# Antibody Fv variants against an archaeal peptidyl-tRNA hydrolase

The Fv covered a mostly helical surface of an archaeal peptidyl-tRNA hydrolase, where exposed alanine, isoleucine and phenylalanine side chains lay among glutamates, lysines and a glutamine. Every gain, loss or lack of change described here was estimated by computation rather than measured, as was every structure.

Target: MAYFDLRAADEYKLVVLVREDLKMTRGKIAAQTGHAVVNCLLSVMKKDSKSFERWTLNNQPIIVLRVNSEKELFEFKAILDAQSINNSVVCDAGRTEVEPGTITCMGIGPAAASVIDKITGELKML

Starting design: VH: QVQLVQSGAEVKKPGASVKVSCKAFGYTDLRNFIHWVRQAPGQGLEWVGWIYIAIGATNYAQKFQGRVTMTRDTSISTAYMELSRLRSDDTAVYYCARHPLGVEGLDIWGQGTMVTVSS VL: DIQMTQSPSSVSASVGDRVTIACRASESISNYLNWYQQRPGKAPQLLIYAASNLESGVPSRFSGSGSGTDFTLTINSLQPEDFATYYCQQIKNYPYTFGGGTKLEIK

In silico complex, binder last:
Amino acid sequence: MAYFDLRAADEYKLVVLVREDLKMTRGKIAAQTGHAVVNCLLSVMKKDSKSFERWTLNNQPIIVLRVNSEKELFEFKAILDAQSINNSVVCDAGRTEVEPGTITCMGIGPAAASVIDKITGELKML
Amino acid sequence: QVQLVQSGAEVKKPGASVKVSCKAFGYTDLRNFIHWVRQAPGQGLEWVGWIYIAIGATNYAQKFQGRVTMTRDTSISTAYMELSRLRSDDTAVYYCARHPLGVEGLDIWGQGTMVTVSS
Amino acid sequence: DIQMTQSPSSVSASVGDRVTIACRASESISNYLNWYQQRPGKAPQLLIYAASNLESGVPSRFSGSGSGTDFTLTINSLQPEDFATYYCQQIKNYPYTFGGGTKLEIK
């Protein structure tokens, strides 16, 4: 039996962009990445259940990449929003109770890897 | 030498469309926005929108939504802005300007294209 | 939309003078403000980004300051080539609006 290579044709992934300029500790990065993943999944399960299902079938790949500023992160968000790609920005504690807090990371997807790679494909892994 | 070279001046009647081109020289990276900014005679600058070259994503000022279309052809390093249903108050110089991703300004501008709309 | 108000609309000054141009946003834009110079008949050129950072190749007599809603562009020791119109632009939120411009005339 020949299997179609799903990685080559329709691989789905979730990407997290992390602000390296903030120099967060390893534990902080892990927690913030967790928030980004959860927020993306809660959203995508409501808005685009097929992307969630495909991502799950691909064994839930998560890729963490670095960005160097808040402005760079929001420029990526603007491109993603223009393409209707699910995303969620994560703030450090206090965002809901005070002036907007520090933006630390953003989750992207899950969505087709071929689409995400055109947007973030040159970014370095964390 | 990095530069943006725009198509020549256009004279149009009300109700027509115009398509302005903006060709890039001196760089090949597709990870940049091309913004369009216009300036009516004797007036200030007005932001029209942008296109992100690598994937063709666009963002238009609400006032132009439905009348403007921005496209690009990466094989010839050219961005386009088409404005339809022209009226006399669309008379302006239209500039394209480069915004590399992660840079906080419009660092390279085209020479401008005068579009005159008159009956 | 975020409105950008520039003042004065025009100013006359002599070579060697210090000139200050103001730009005010209708709501906080943090430091997401750029300044451009437009010489007569030419395209605008980026002078300052992120409120206070000089673009490469811009003379050190130019400086920018401010944050939040109030910003200034200062030209120390005005030169003849500084005869131009100056625009601020916010890049905090869409649409990326410009100020109305300040025309600097050399006496």

Residues are numbered sequentially along each chain, and binder residues carry the label VH or VL. In the starting design, VH covered the target's helical stretch from K71 to Q83 and reached K118, I119 and the loop residue E122. VL met target E70, K71 and A78. Each variant was made from the working design, meaning the best so far, and compared with it.

## VH F33S

Serine replaced VH F33, a CDR-H1 residue whose ring rested against target E75 and I79. The replacement was predicted to weaken binding greatly. The variant could not be placed on the target with confidence, so its contacts were unknown. Serine is small and polar, and probably could not supply the nonpolar surface that the ring had offered to target I79.

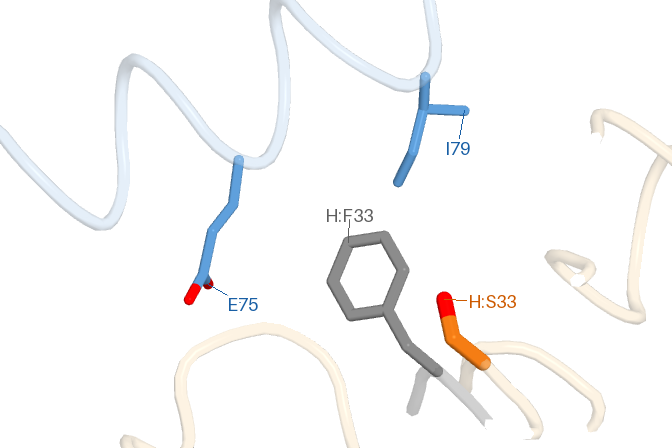
VH F33S with target E75 and I79, showing the old side chain in gray, the new one in orange and target residues in blue. Here and below, any dashes link polar atoms that lie close in one sampled model; only those that persist from model to model count as bonds in the text.

## VH I55D

In CDR-H2, VH I55 lay against target Q83, K118 and I119. Changing it to aspartate was predicted to diminish binding sharply. The aspartate hydrogen-bonded to target Q83 through both backbone and side chain, but no longer touched target K118 or I119. Those bonds apparently did not repay the lost nonpolar contact and the cost of partly shielding a charge from water.

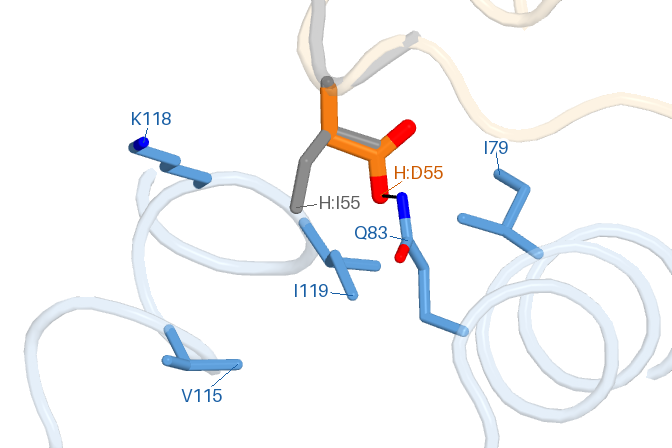
VH I55D among target I79, Q83, V115, K118 and I119.

## VH I55V

The same isoleucine, in contact with target Q83, K118 and I119, was next shortened to valine. This was predicted to strengthen binding, and the variant became the working design. Valine kept the same partners, so the contacts alone did not explain the gain. A smaller branched side chain may have fitted more easily while remaining hydrophobic, as aspartate did not.

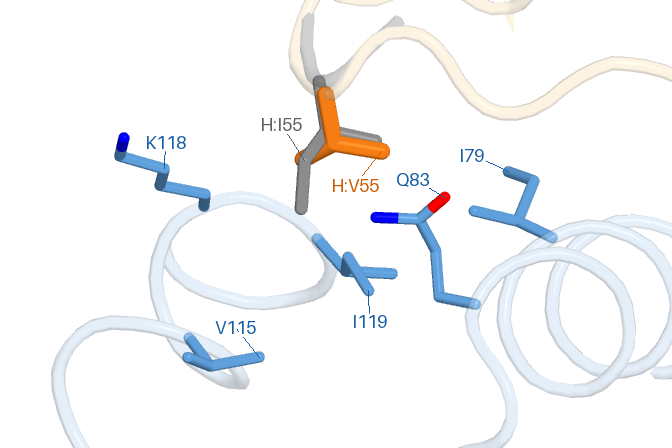
VH I55V among target I79, Q83, V115, K118 and I119.

## VH R31N

VH R31 in CDR-H1, which leaned on target E122, became asparagine. Binding was predicted to weaken substantially. The asparagine found no lasting partner, and the Fv adopted a different pose. A long, positive side chain suits a neighboring glutamate, and losing both reach and charge may have released this edge of the interface.

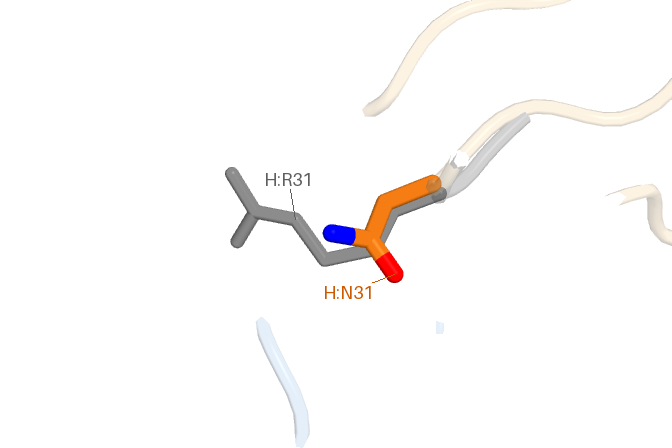
VH R31N, with the previous binder superimposed on the new pose and no target residue near enough to draw.

## VH G102P

Proline took the place of VH G102, whose backbone hydrogen-bonded to target E75 from CDR-H3. The change was predicted to diminish binding. That bond disappeared and the proline only grazed target E72, although VL Y32 gained a hydrogen bond to the backbone of target K71. Proline has no backbone NH to offer a carboxylate and also restricts loop shape, and either property could account for the result.

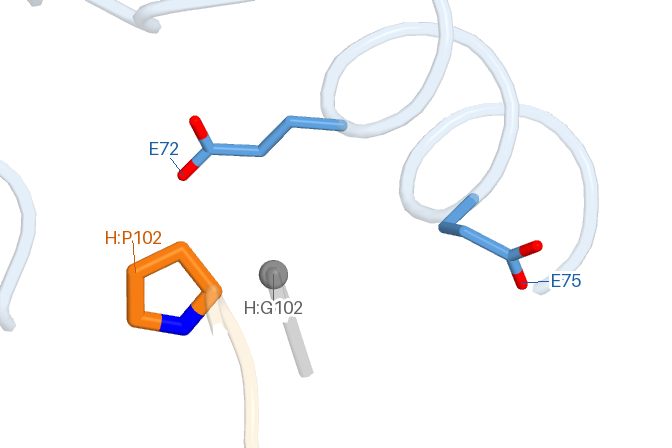
VH G102P beside target E72 and E75.

## VH A54K and VH E104Y

This variant placed lysine at VH A54 in CDR-H2 and tyrosine at VH E104 in CDR-H3. Neither old residue had a consistent target contact in the working design, though VH E104 had touched target K71 in the starting model. Together, the replacements were predicted to boost binding, and both were carried forward.

VH K54 formed a salt bridge with target E122, lay against target K118 and hydrogen-bonded to its backbone. VH Y104 settled against target K71. Charge pairing at one end of the site and aromatic packing at the other could both have helped, but neither replacement was tested alone.

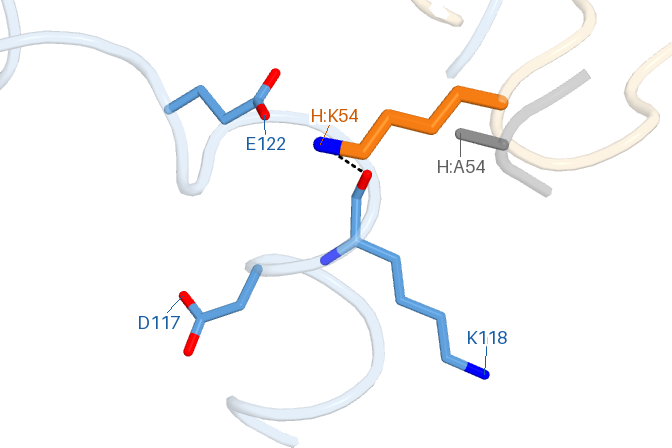
VH A54K with target D117, K118 and E122.

## VH G102R

VH G102, still bonded through its backbone to target E75, was changed to arginine. This was predicted to weaken binding severely. The Fv sat differently, with a hydrogen bond between the backbones of the arginine and target L57. Arginine retains a backbone NH, so this result and the proline result together suggested that the position also needed glycine's small size or conformational freedom.

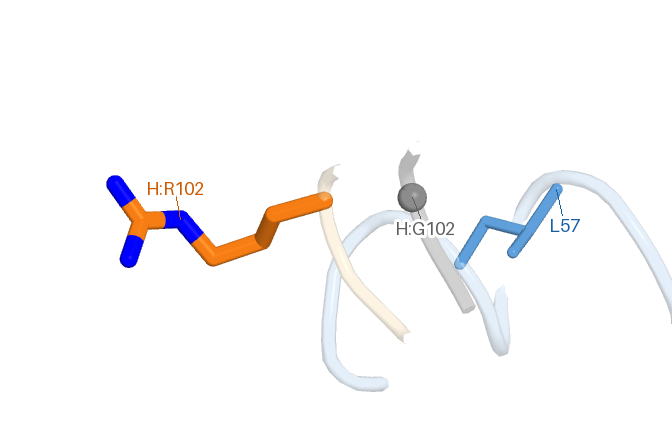
VH G102R near target L57, with the previous binder overlaid on the new pose.

## VL I91N

In CDR-L3, VL I91 touched target K71 and made a backbone hydrogen bond to it. Replacing it with asparagine was predicted to leave binding about the same, and the working design kept isoleucine. The hydrogen bond survived while the packing was lost, which suggested that this side chain contributed little.

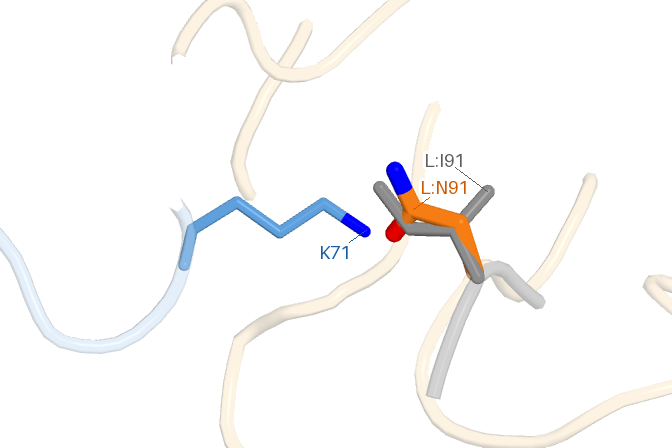
VL I91N beside target K71.

## VH L101R

Arginine replaced VH L101, the CDR-H3 residue lying against target E72 and F76. The replacement was predicted to diminish binding greatly. In the altered pose that followed, the arginine rested on target N59. Leucine is a natural partner for an exposed phenylalanine, and a longer, charged side chain was probably hard to accommodate there.

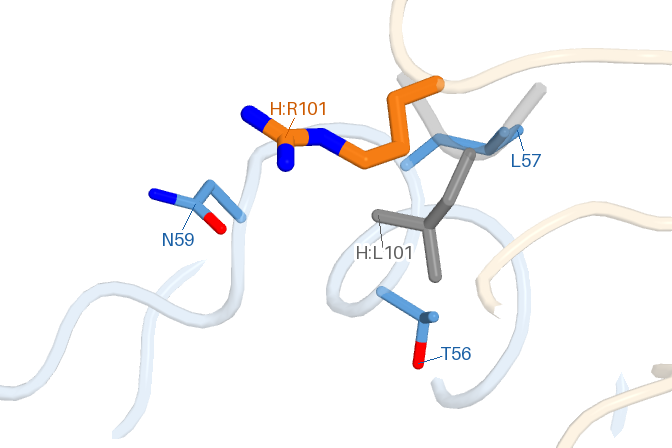
VH L101R near target T56, L57 and N59, with the previous binder superimposed on the new pose.

## VH Y52V

VH Y52 in CDR-H2, which contacted target I79, became valine. Binding was predicted to weaken by a wide margin. The Fv changed pose, leaving the valine in only glancing contact with target F52. Hydrophobic character alone seemed insufficient, perhaps because reaching target I79 required the length and breadth of a ring.

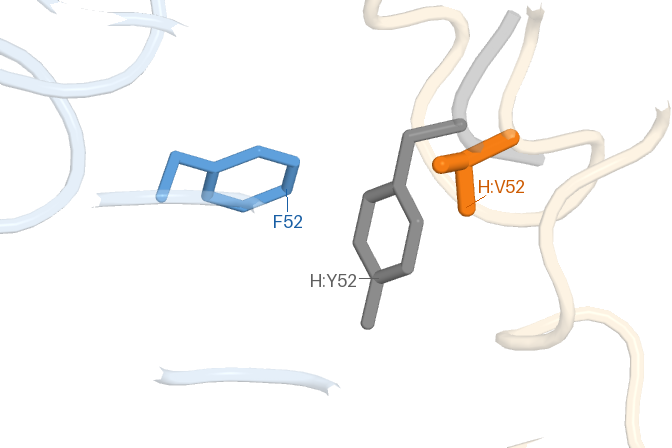
VH Y52V near target F52, with the previous binder overlaid on the new pose.

## VL Y32H

VL Y32 in CDR-L1 hydrogen-bonded to target E70 and lay against target K71. Histidine in its place was predicted to make little difference to binding and was not retained. It only brushed target E70, and VL I91 also lost its packing against target K71. These contacts therefore appeared to add little to the predicted binding strength.

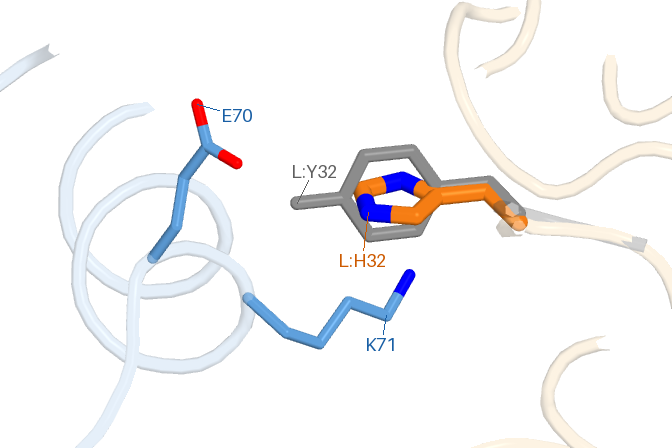
VL Y32H with target E70 and K71.

## VH R31Y and VH L101N

Tyrosine replaced VH R31, which by then both touched target E122 and formed a salt bridge with it. Asparagine replaced VH L101, the partner of target E72 and F76. The pair was predicted to diminish binding steeply.

The pose changed, with VH Y31 making no stable contact and VH N101 hydrogen-bonding to target N59. Their effects could not be separated, but the loss of a charge pair and a hydrophobic contact was consistent with the earlier single replacements at these positions.

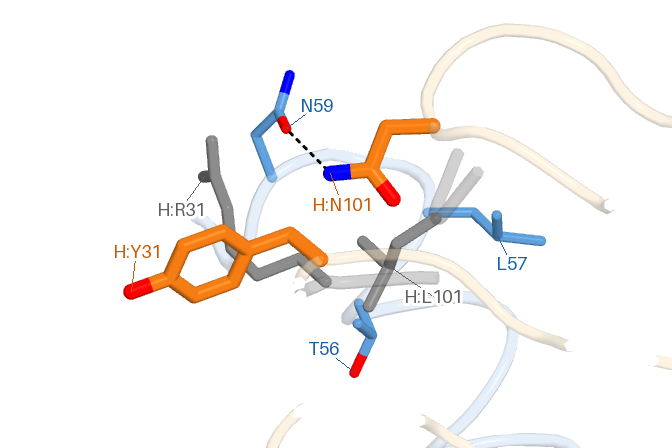
VH R31Y and VH L101N, with target T56, L57 and N59 drawn and the previous binder superimposed on the new pose.

## VH V103K

VH V103 in CDR-H3, in only faint contact with target E75, was changed to lysine. The replacement was predicted to strengthen binding and joined the working design. The lysine merely skimmed target K71 and E75, while VL I91 lost both its backbone hydrogen bond and its packing with target K71. The contacts did not explain the gain. One possibility was longer-range attraction to the acidic group of target E70, E72 and E75.

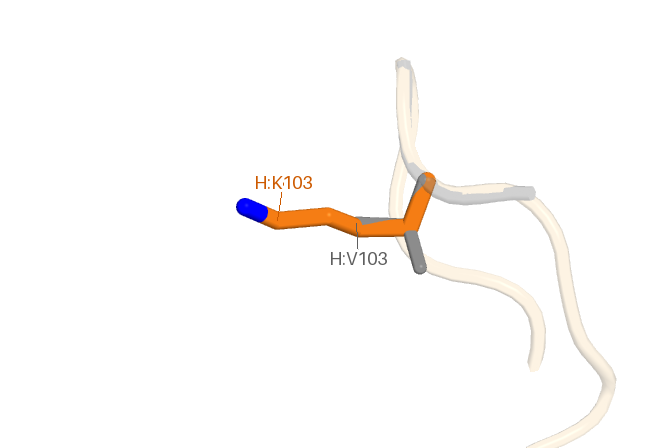
VH V103K, with no target residue close enough to draw.

## VH Y52F and VH H99Q

VH Y52, against target I79, became phenylalanine. VH H99 in CDR-H3, hydrogen-bonded to target E75, became glutamine. The combination was predicted to weaken binding and was not kept.

Both new residues preserved those contacts. VH K103 also gained a backbone hydrogen bond to target K71, and VL I91 touched that lysine again, so the contacts offered no clear cause. The missing hydroxyl or a changed hydrogen-bond geometry may have mattered, but neither replacement was isolated.

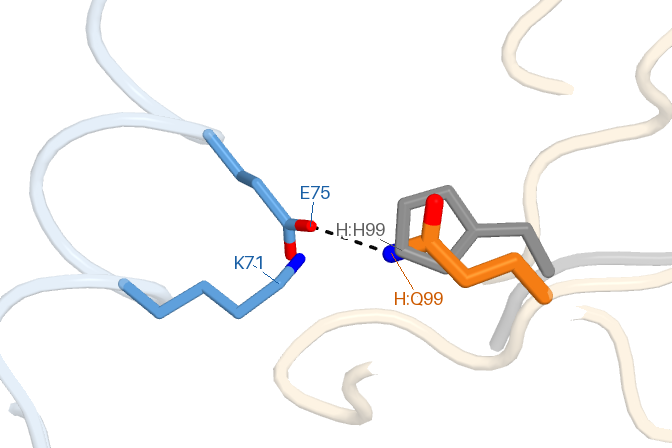
VH H99Q with target K71 and E75.

## The design with VH A54K, I55V, V103K and E104Y

The best design overall was the working design reached with VH V103K, which also carried VH I55V, A54K and E104Y and an unchanged VL. Together these replacements were predicted to boost binding greatly over the start, and the interface was modelled with confidence.

Final design: VH: QVQLVQSGAEVKKPGASVKVSCKAFGYTDLRNFIHWVRQAPGQGLEWVGWIYIKVGATNYAQKFQGRVTMTRDTSISTAYMELSRLRSDDTAVYYCARHPLGKYGLDIWGQGTMVTVSS VL: DIQMTQSPSSVSASVGDRVTIACRASESISNYLNWYQQRPGKAPQLLIYAASNLESGVPSRFSGSGSGTDFTLTINSLQPEDFATYYCQQIKNYPYTFGGGTKLEIK

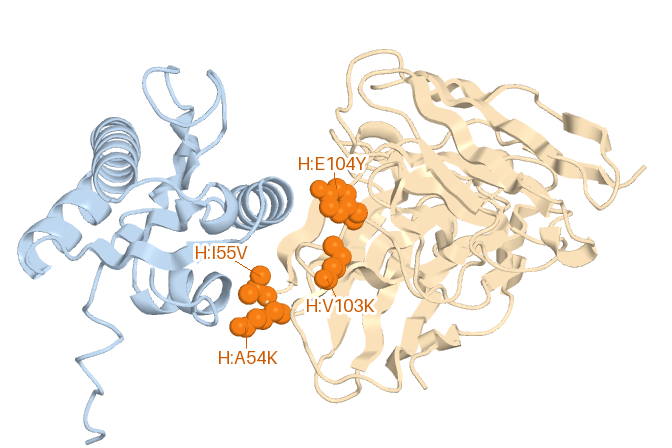
The whole final complex, with the target in pale blue, the binder in pale orange and side chains that differ from the start as orange spheres.

## What the predictions favored on this target

The predictions favored nonpolar cover over target F76 and I79, supplied by leucine at VH 101 and aromatic rings at VH 33 and VH 52. At VH 55, a compact hydrophobe did best, with valine ahead of isoleucine and aspartate far behind. Target E75 was held by VH H99 and the backbone of VH G102, where glycine outperformed both alternatives. VH Y52 and H99 together were preferred to phenylalanine and glutamine.

Positive charge was favored in particular places. VH R31 and K54 paired with target E122, although the lysine's benefit was seen only alongside VH Y104. Lysine also helped at VH 103, whereas arginine at VH 101 or 102 displaced the Fv. VL 32 and VL 91 each tolerated the replacement tried. VH W50 and VL Y94 on target A78, and VL Y96 on target K71, were present in the final interface but never varied.

The predictions argued against shrinking the rings over target I79, putting charge at VH 55 or 101, giving up VH R31, or crowding or stiffening VH G102, even when the variant gained a hydrogen bond in return.